# Shaping a minibinder for an LprI-like domain

A phenylalanine stands out among the leucines, methionines and polar residues of this mostly helical site. The target is a lysozyme inhibitor LprI N-terminal domain-containing protein from Roseobacteraceae, and the binder has 86 residues. All structures and effects here are computed predictions, which real binding may not match.

Target sequence: MTAAALLFALPLTIAARADTISERQLSADYAVCLGRLTAVTEHMWLMQDPLADALALRRDWVKALYDATRLLLPGDTPLREQHMMLRIRARRDQEQLLEAGAFSKDSRRARMAEATATRQLFTCHQLVTR

Starting binder: MPSFLLRFMRAFLDDLLDDSDSDADEILEAFSDAYFFYLDLFIEFLRLSSSSDSDSSSISHALSEFLEFLSFIMEMFGEIAEEARA

Co-folded model of the target and the binder:
């Protein structure tokens, strides 16, 4: 009985670990997208874009998905810190692109920043719609 | 004032078209993603507007911007189809 229990426990442990790794990656992706959507929503609000509140609902949806994936993960202080840093960094990076696109005096750099900011936003759209 | 989002999306799609190394399938996917992304936001805007008694001129302006974006997408699909035949 003890040997059979060990053989069955090992595959379950491996399967649980694989699911956890997949959920950690998905949680990290949502953390990045939450940061990006936060920056875009705030920028659209400052620019008085009529679609800002609609995008804010999408941001809140991603936040709910992020929170849900975190609840399924075991408590892991380094992992939580990593995801928090990813979110904060993603927000800052996106904000810098939006500001360059909106306010750069060099029109070529402004267009490149706009294109990059949009590409990063679409990566988040693909994450939640595929 | 024109939508920030519309300006940024046009810049992204124009940059993709200027990239001579871009695959036609990649370009079509990007335009499809842009169209559905904007459509989804516009539909959500309409839902928010109907529940909050929003100003009718604000809704009319947003509709005009969406139709302008749709016109841009259709024009670009035509250019992509022409290049694919060449």

That phenylalanine is the target's F122. Each trial mutates the parent, the best binder so far. At first this is the starting binder, which cannot be placed reliably on the target.

## Trial 1: F12K, D14E and E44I

If F12K, D14E and E44I were the only differences from the parent, would predicted binding remain the same?

Result: No, it would decrease, and the parent stays. Helix 1 trades an aromatic ring for a positive charge and lengthens an acid, while helix 2 loses an acid. Neither design docks reliably, so contacts cannot explain the decline.

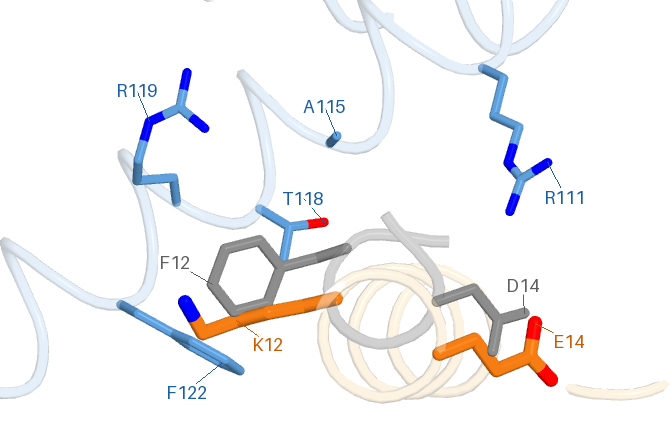
F12K and D14E near target R111, A115, T118, R119 and F122, with old side chains gray, new ones orange and target residues blue. Each close-up shows one of several predicted models, with close polar atoms joined by dashes; the description keeps to bonds found in a majority of the models.

## Trial 2: L67K

Does L67K strengthen predicted binding?

Result: No, it stays about the same, and the mutation is dropped. The new lysine in helix 3 has no consistent contact with the target, which may explain why its charge matters little.

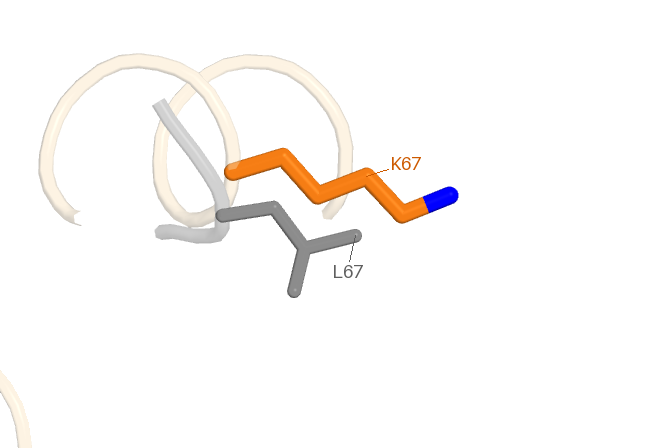
L67K, with no target residue close enough to draw.

## Trial 3: S3R

Is S3R expected to increase affinity?

Result: No; little change is expected, so serine stays. Despite its length, the arginine in the N-terminal loop finds no lasting partner on the target.

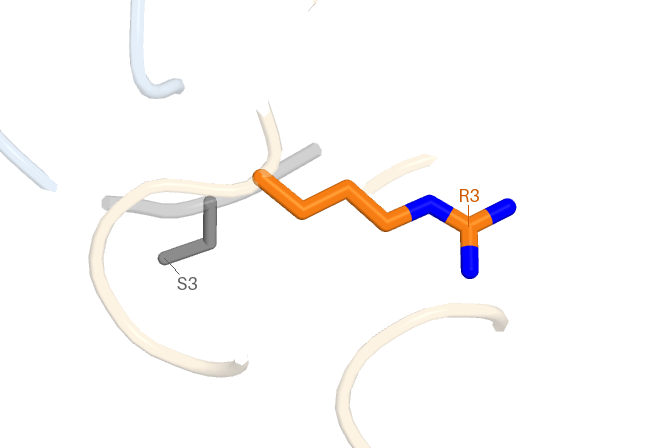
S3R, with the old binder laid onto the new pose and no target residue near enough to show.

## Trial 4: F37E

If F37E were the only difference, would predicted binding remain the same?

Result: No, it would decrease, and F37 is retained. Both poses are uncertain, but replacing a ring in helix 2 with a charge plausibly removes hydrophobic surface needed for folding or docking.

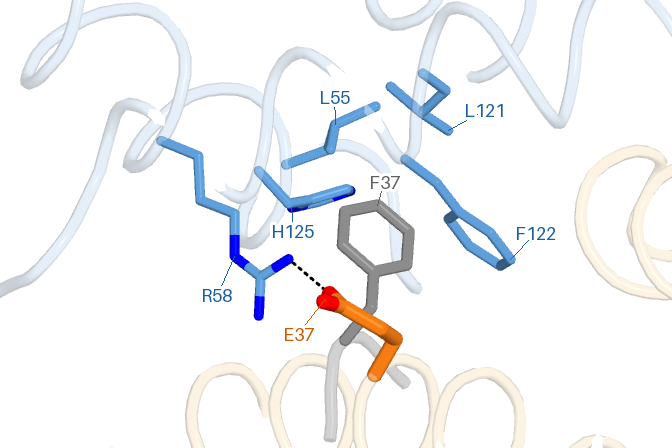
F37E near target L55, R58, L121, F122 and H125.

## Trial 5: F12Y, S20P and L48R

Do F12Y, S20P and L48R strengthen predicted binding?

Result: No, it stays about the same, and none is kept. They add a hydroxyl to helix 1, stiffen a loop and put a charge on helix 2. With docking still unresolved, this says little about any one position.

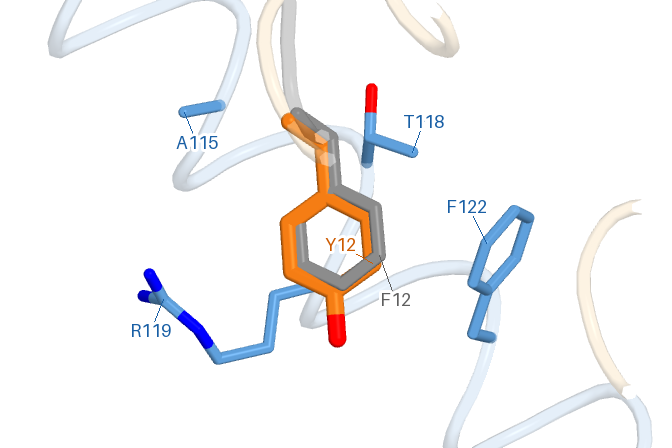
F12Y near target A115, T118, R119 and F122.

## Trial 6: L6P

Is L6P expected to increase affinity?

Result: Yes, an increase is expected, and this variant becomes the parent. P6 has no persistent target contact, so the effect is probably indirect. Proline is often tolerated in a helix's first turn, and here it may settle the start of helix 1.

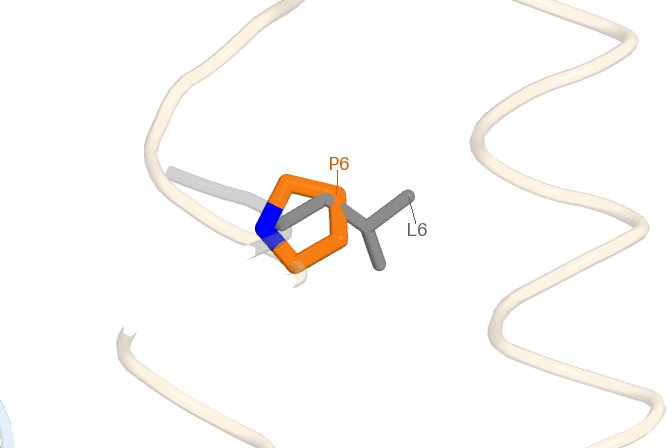
L6P, with no target residue within drawing range.

## Trial 7: F8Y, D15L and D33E

If F8Y, D15L and D33E were the only differences, would predicted binding remain the same?

Result: No, it would increase, and all three carry forward. In helix 1, Y8 keeps the phenylalanine's contacts with target L98, E114 and A117 and its backbone hydrogen bond to T118. It loses G101 but adds a hydrogen bond to the L98 backbone. L15 extends the aspartate's contact with target A115 to M112, a nonpolar pair that suits leucine.

In helix 2, E33 trades a hydrogen bond with target Q126 for packing against Q126 and F122. Binder R7 also approaches target R111, a potentially repulsive pairing. No single mutation can be credited.

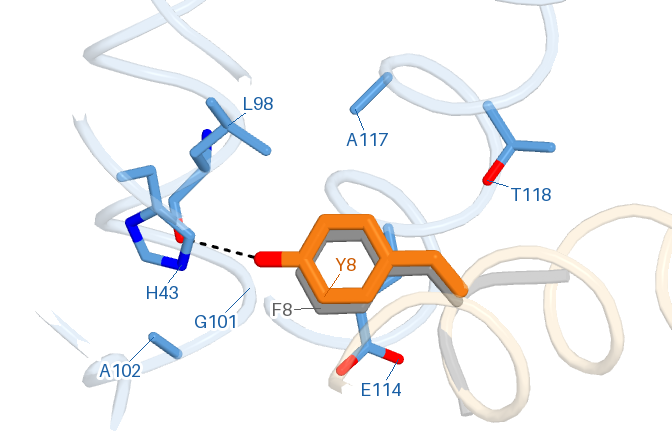
F8Y among target L98, G101, E114, A117 and T118.

## Trial 8: Y38F

Does Y38F strengthen predicted binding?

Result: No, it gets much weaker, so Y38 stays. Either ring in helix 2 rests against target L51. Elsewhere, binder L5 gains target M44, and binder R7 leaves target R111. These contacts do not explain the large cost of removing one hydroxyl.

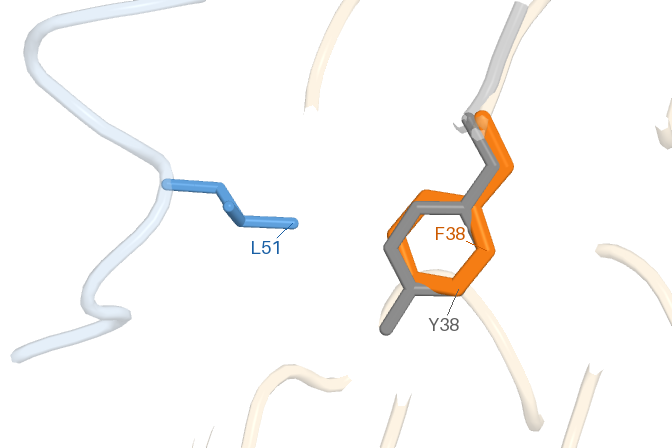
Y38F beside target L51.

## Trial 9: L5K, A34R and S58L

Are L5K, A34R and S58L expected to increase affinity?

Result: No; a large decrease is expected, and the parent stands. The variant no longer docks reliably. In the parent, L5 in helix 1 grazes target D49, L51 and L121, A34 in helix 2 lies against F122, and S58 in helix 3 brushes P50. Arginine may crowd F122, or lysine may suit the leucines poorly, but the effects cannot be separated.

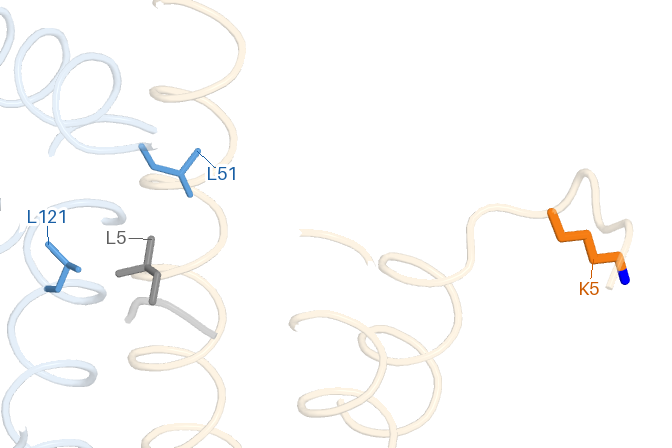
L5K near target L51 and L121, with the variant laid onto the earlier design's pose.

## Trial 10: E33P and L48E

If E33P and L48E were the only differences, would predicted binding remain the same?

Result: No, it would decrease, and both are discarded. P33 still meets target F122 and Q126, but proline may distort helix 2. Further along, L48 sits against target D53, A54 and L57, whereas E48 only skims them, perhaps repelled by D53. Binder M9 also loses target F122, although binder L5 and F37 gain target M44 and L55, respectively. Either mutation could be responsible.

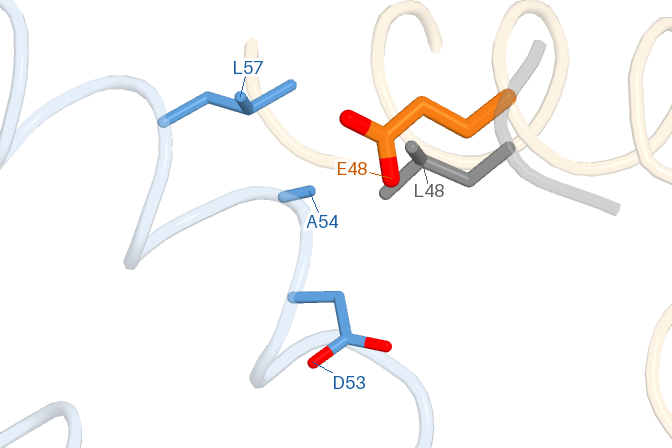
L48E beside target D53, A54 and L57.

## Trial 11: Y8R

Does Y8R strengthen predicted binding?

Result: No, it gets much weaker, and Y8 remains. Arginine forms a salt bridge with target E114 but gives up L98, A117 and the backbone hydrogen bond to T118. Binder R7 and A11 also lose contact with that glutamate. A charged side chain probably fits this partly nonpolar spot poorly and unsettles helix 1.

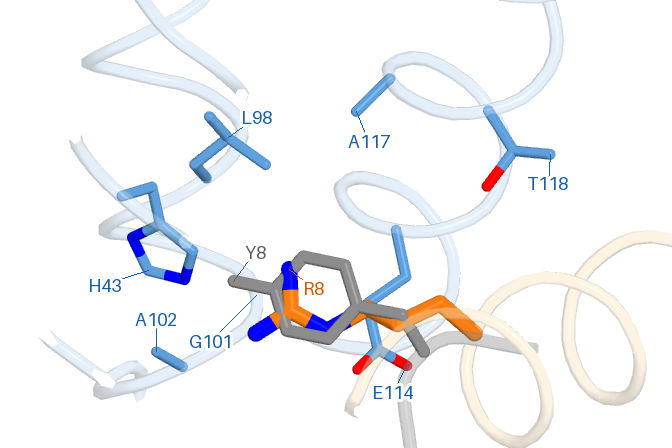
Y8R among target H43, L98, E114, A117 and T118.

## Trial 12: F42I

Is F42I expected to increase affinity?

Result: Yes, an increase is expected, and I42 joins the parent. F42 in helix 2 has no regular target contact. I42 lightly touches target L51, while binder L41 loses it. So small an exchange hardly explains the gain; better packing within the binder is one possibility.

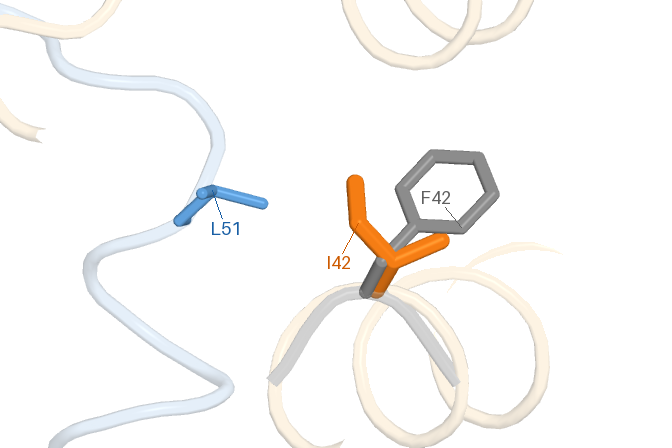
F42I near target L51, with the old binder laid onto the new pose.

## Trial 13: P2F, L5Y and E44S

If P2F, L5Y and E44S were the only differences, would predicted binding remain the same?

Result: No, it would fall sharply, and none is kept. In the N-terminal loop, F2 lies against target P50 and L51, where proline only brushes D49 and P50. Y5 still grazes target D49 and L121 but loses L51. The shorter S44 keeps target A54 and loses L57.

Binder S3 gains target L51, and binder D40 forms a salt bridge with target R58, yet these do not compensate. A rearranged N-terminus or reduced cover on L57 may be the cost.

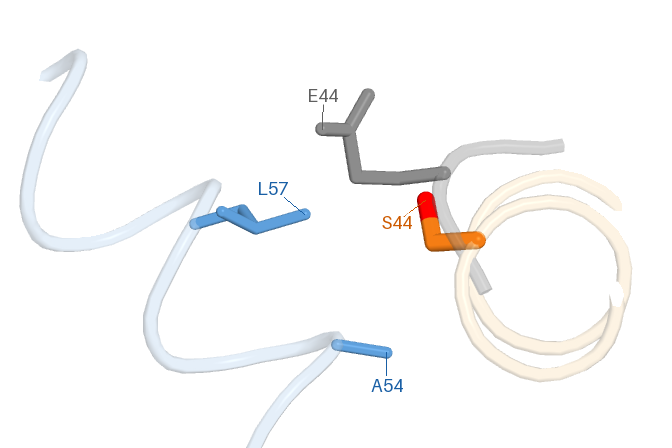
E44S beside target A54 and L57.

## Trial 14: F4M and F12Y

Do F4M and F12Y strengthen predicted binding?

Result: Yes, they strengthen it, and both helix 1 mutations carry forward. Binder M4 keeps target M44 and a backbone hydrogen bond to D49, while releasing H43 and L98. Y12 meets the same target residues as F12: A115, T118, R119 and F122. Binder R7 moves away from target R111.

Flexible methionine may fit more easily, and tyrosine may suit the mixed polar and nonpolar surroundings, but neither is tested alone.

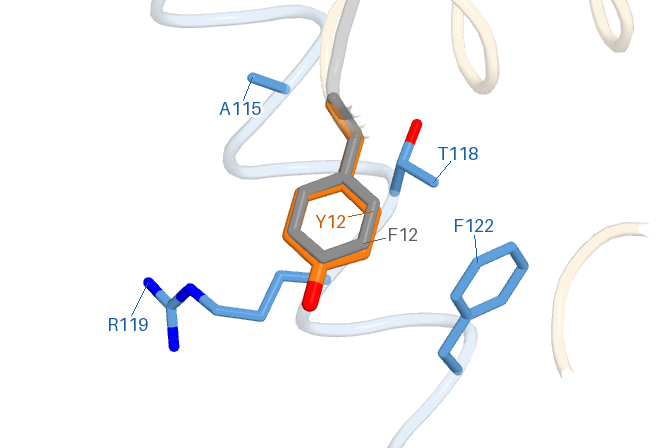
F12Y against target A115, T118, R119 and F122.

## Trial 15: Y8L

Is Y8L expected to increase affinity?

Result: No; little change is expected, so tyrosine stays. Leucine loses target L98 and A117 but keeps E114 and the backbone hydrogen bond to T118. Binder M4 and L5 gain target H43 and L51, respectively, and binder E33 hydrogen-bonds to target H125, possibly compensating. Tyrosine's bond to L98 thus appears dispensable, and arginine's charge looks the likelier problem in trial 11.

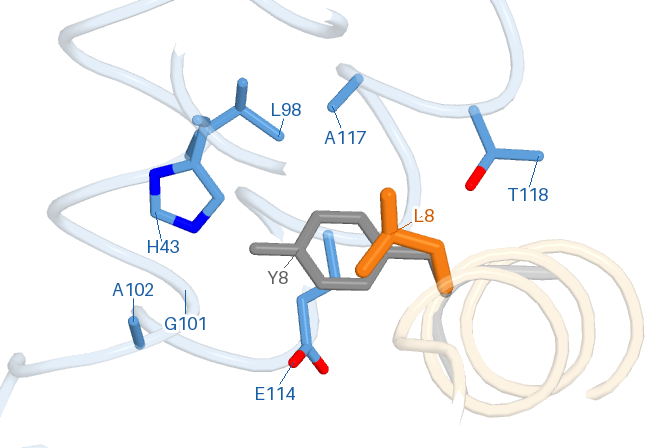
Y8L among target H43, L98, E114, A117 and T118.

## Trial 16: Y8W, E33K and L48H

If Y8W, E33K and L48H were the only differences, would predicted binding remain the same?

Result: No, it would decrease, and the parent is unchanged. W8 reaches target V40, H43 and M44 and keeps L98, E114 and the T118 bond, but loses A117 and the hydrogen bond to L98. K33 still touches target Q126 but loses F122 and the hydrogen bond that the parent's E33 now makes to Q126. H48 leaves target D53, A54 and L57.

Binder M4 shifts from target M44 to H43 and M47, binder A11 loses target E114, and binder F37 gains target L55. Losses along helix 2 may outweigh the wider tryptophan contact, though no mutation is isolated.

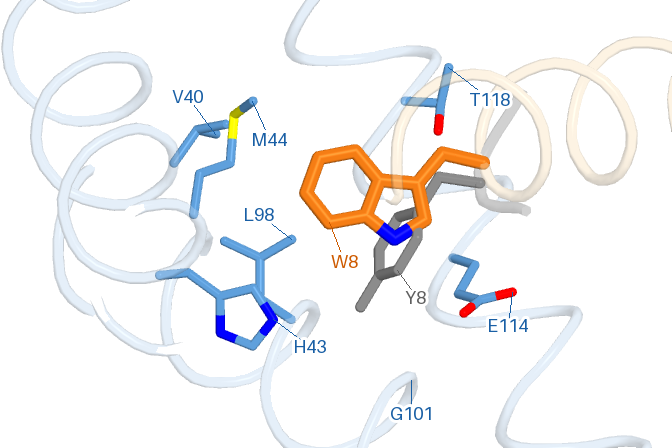
Y8W among target V40, H43, M44, L98, E114 and T118.

## Trial 17: A11T

Does A11T strengthen predicted binding?

Result: No, it stays about the same, and alanine is kept. A11 in helix 1 rests on target E114 and A115. Threonine exchanges A115 for R111 and hydrogen-bonds to E114, while binder D40 bonds to target H125. However, binder L15 loses target M112 and A115, so polar gains may be offset by lost nonpolar packing.

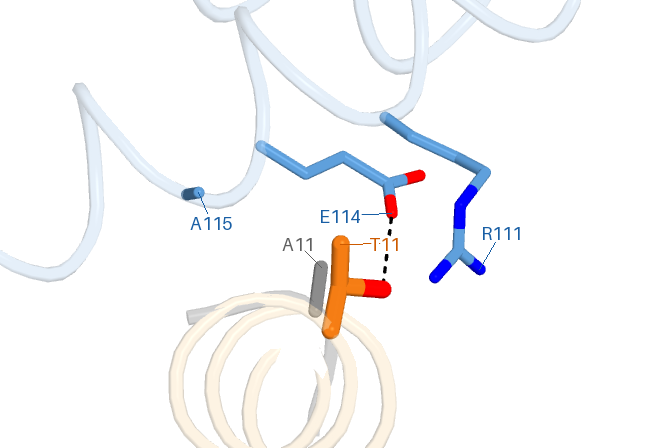
A11T near target R111, E114 and A115.

## The resulting design

The best design comes from trial 14 and carries F4M, L6P, F8Y, F12Y, D15L, D33E and F42I. It is predicted to bind far better than the start, with a confidently modelled interface.

Final binder: MPSMLPRYMRAYLDLLLDDSDSDADEILEAFSEAYFFYLDLIIEFLRLSSSSDSDSSSISHALSEFLEFLSFIMEMFGEIAEEARA

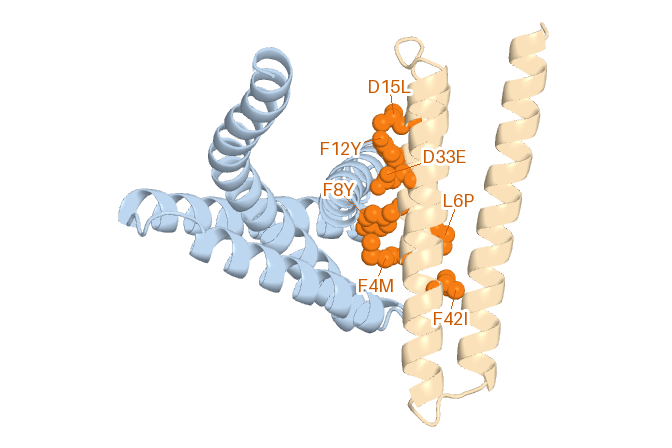
The final complex, with the target pale blue, the binder pale orange and side chains that differ from the start as orange spheres.

## What this target wants

The predictions favor two helices presenting mostly uncharged side chains. Binder M9, Y12, E33, A34 and F37 surround target F122, suggesting nonpolar or aromatic groups at 9, 12 and 37 and a small one at 34. Glutamate at 33 also hydrogen-bonds to target Q126.

On helix 1, position 8 favors tyrosine or leucine, with its backbone bonded to target T118. Binder M4 and L15 supply nonpolar contacts with target M44 and M112, respectively, and binder R7 pairs with target E114. On helix 2, Y38, L41, E44, F45 and L48 cover the target patch from P50 to L57. Proline at 6 and isoleucine at 42 are favored despite little direct contact.

The clearest changes to avoid are arginine at 8, glutamate at 37 and loss of the Y38 hydroxyl. Polar replacements for L48 and bulk at 34 are also suspect, though tested only in combinations. An added salt bridge or hydrogen bond does not reliably improve predicted binding when packing is lost alongside it.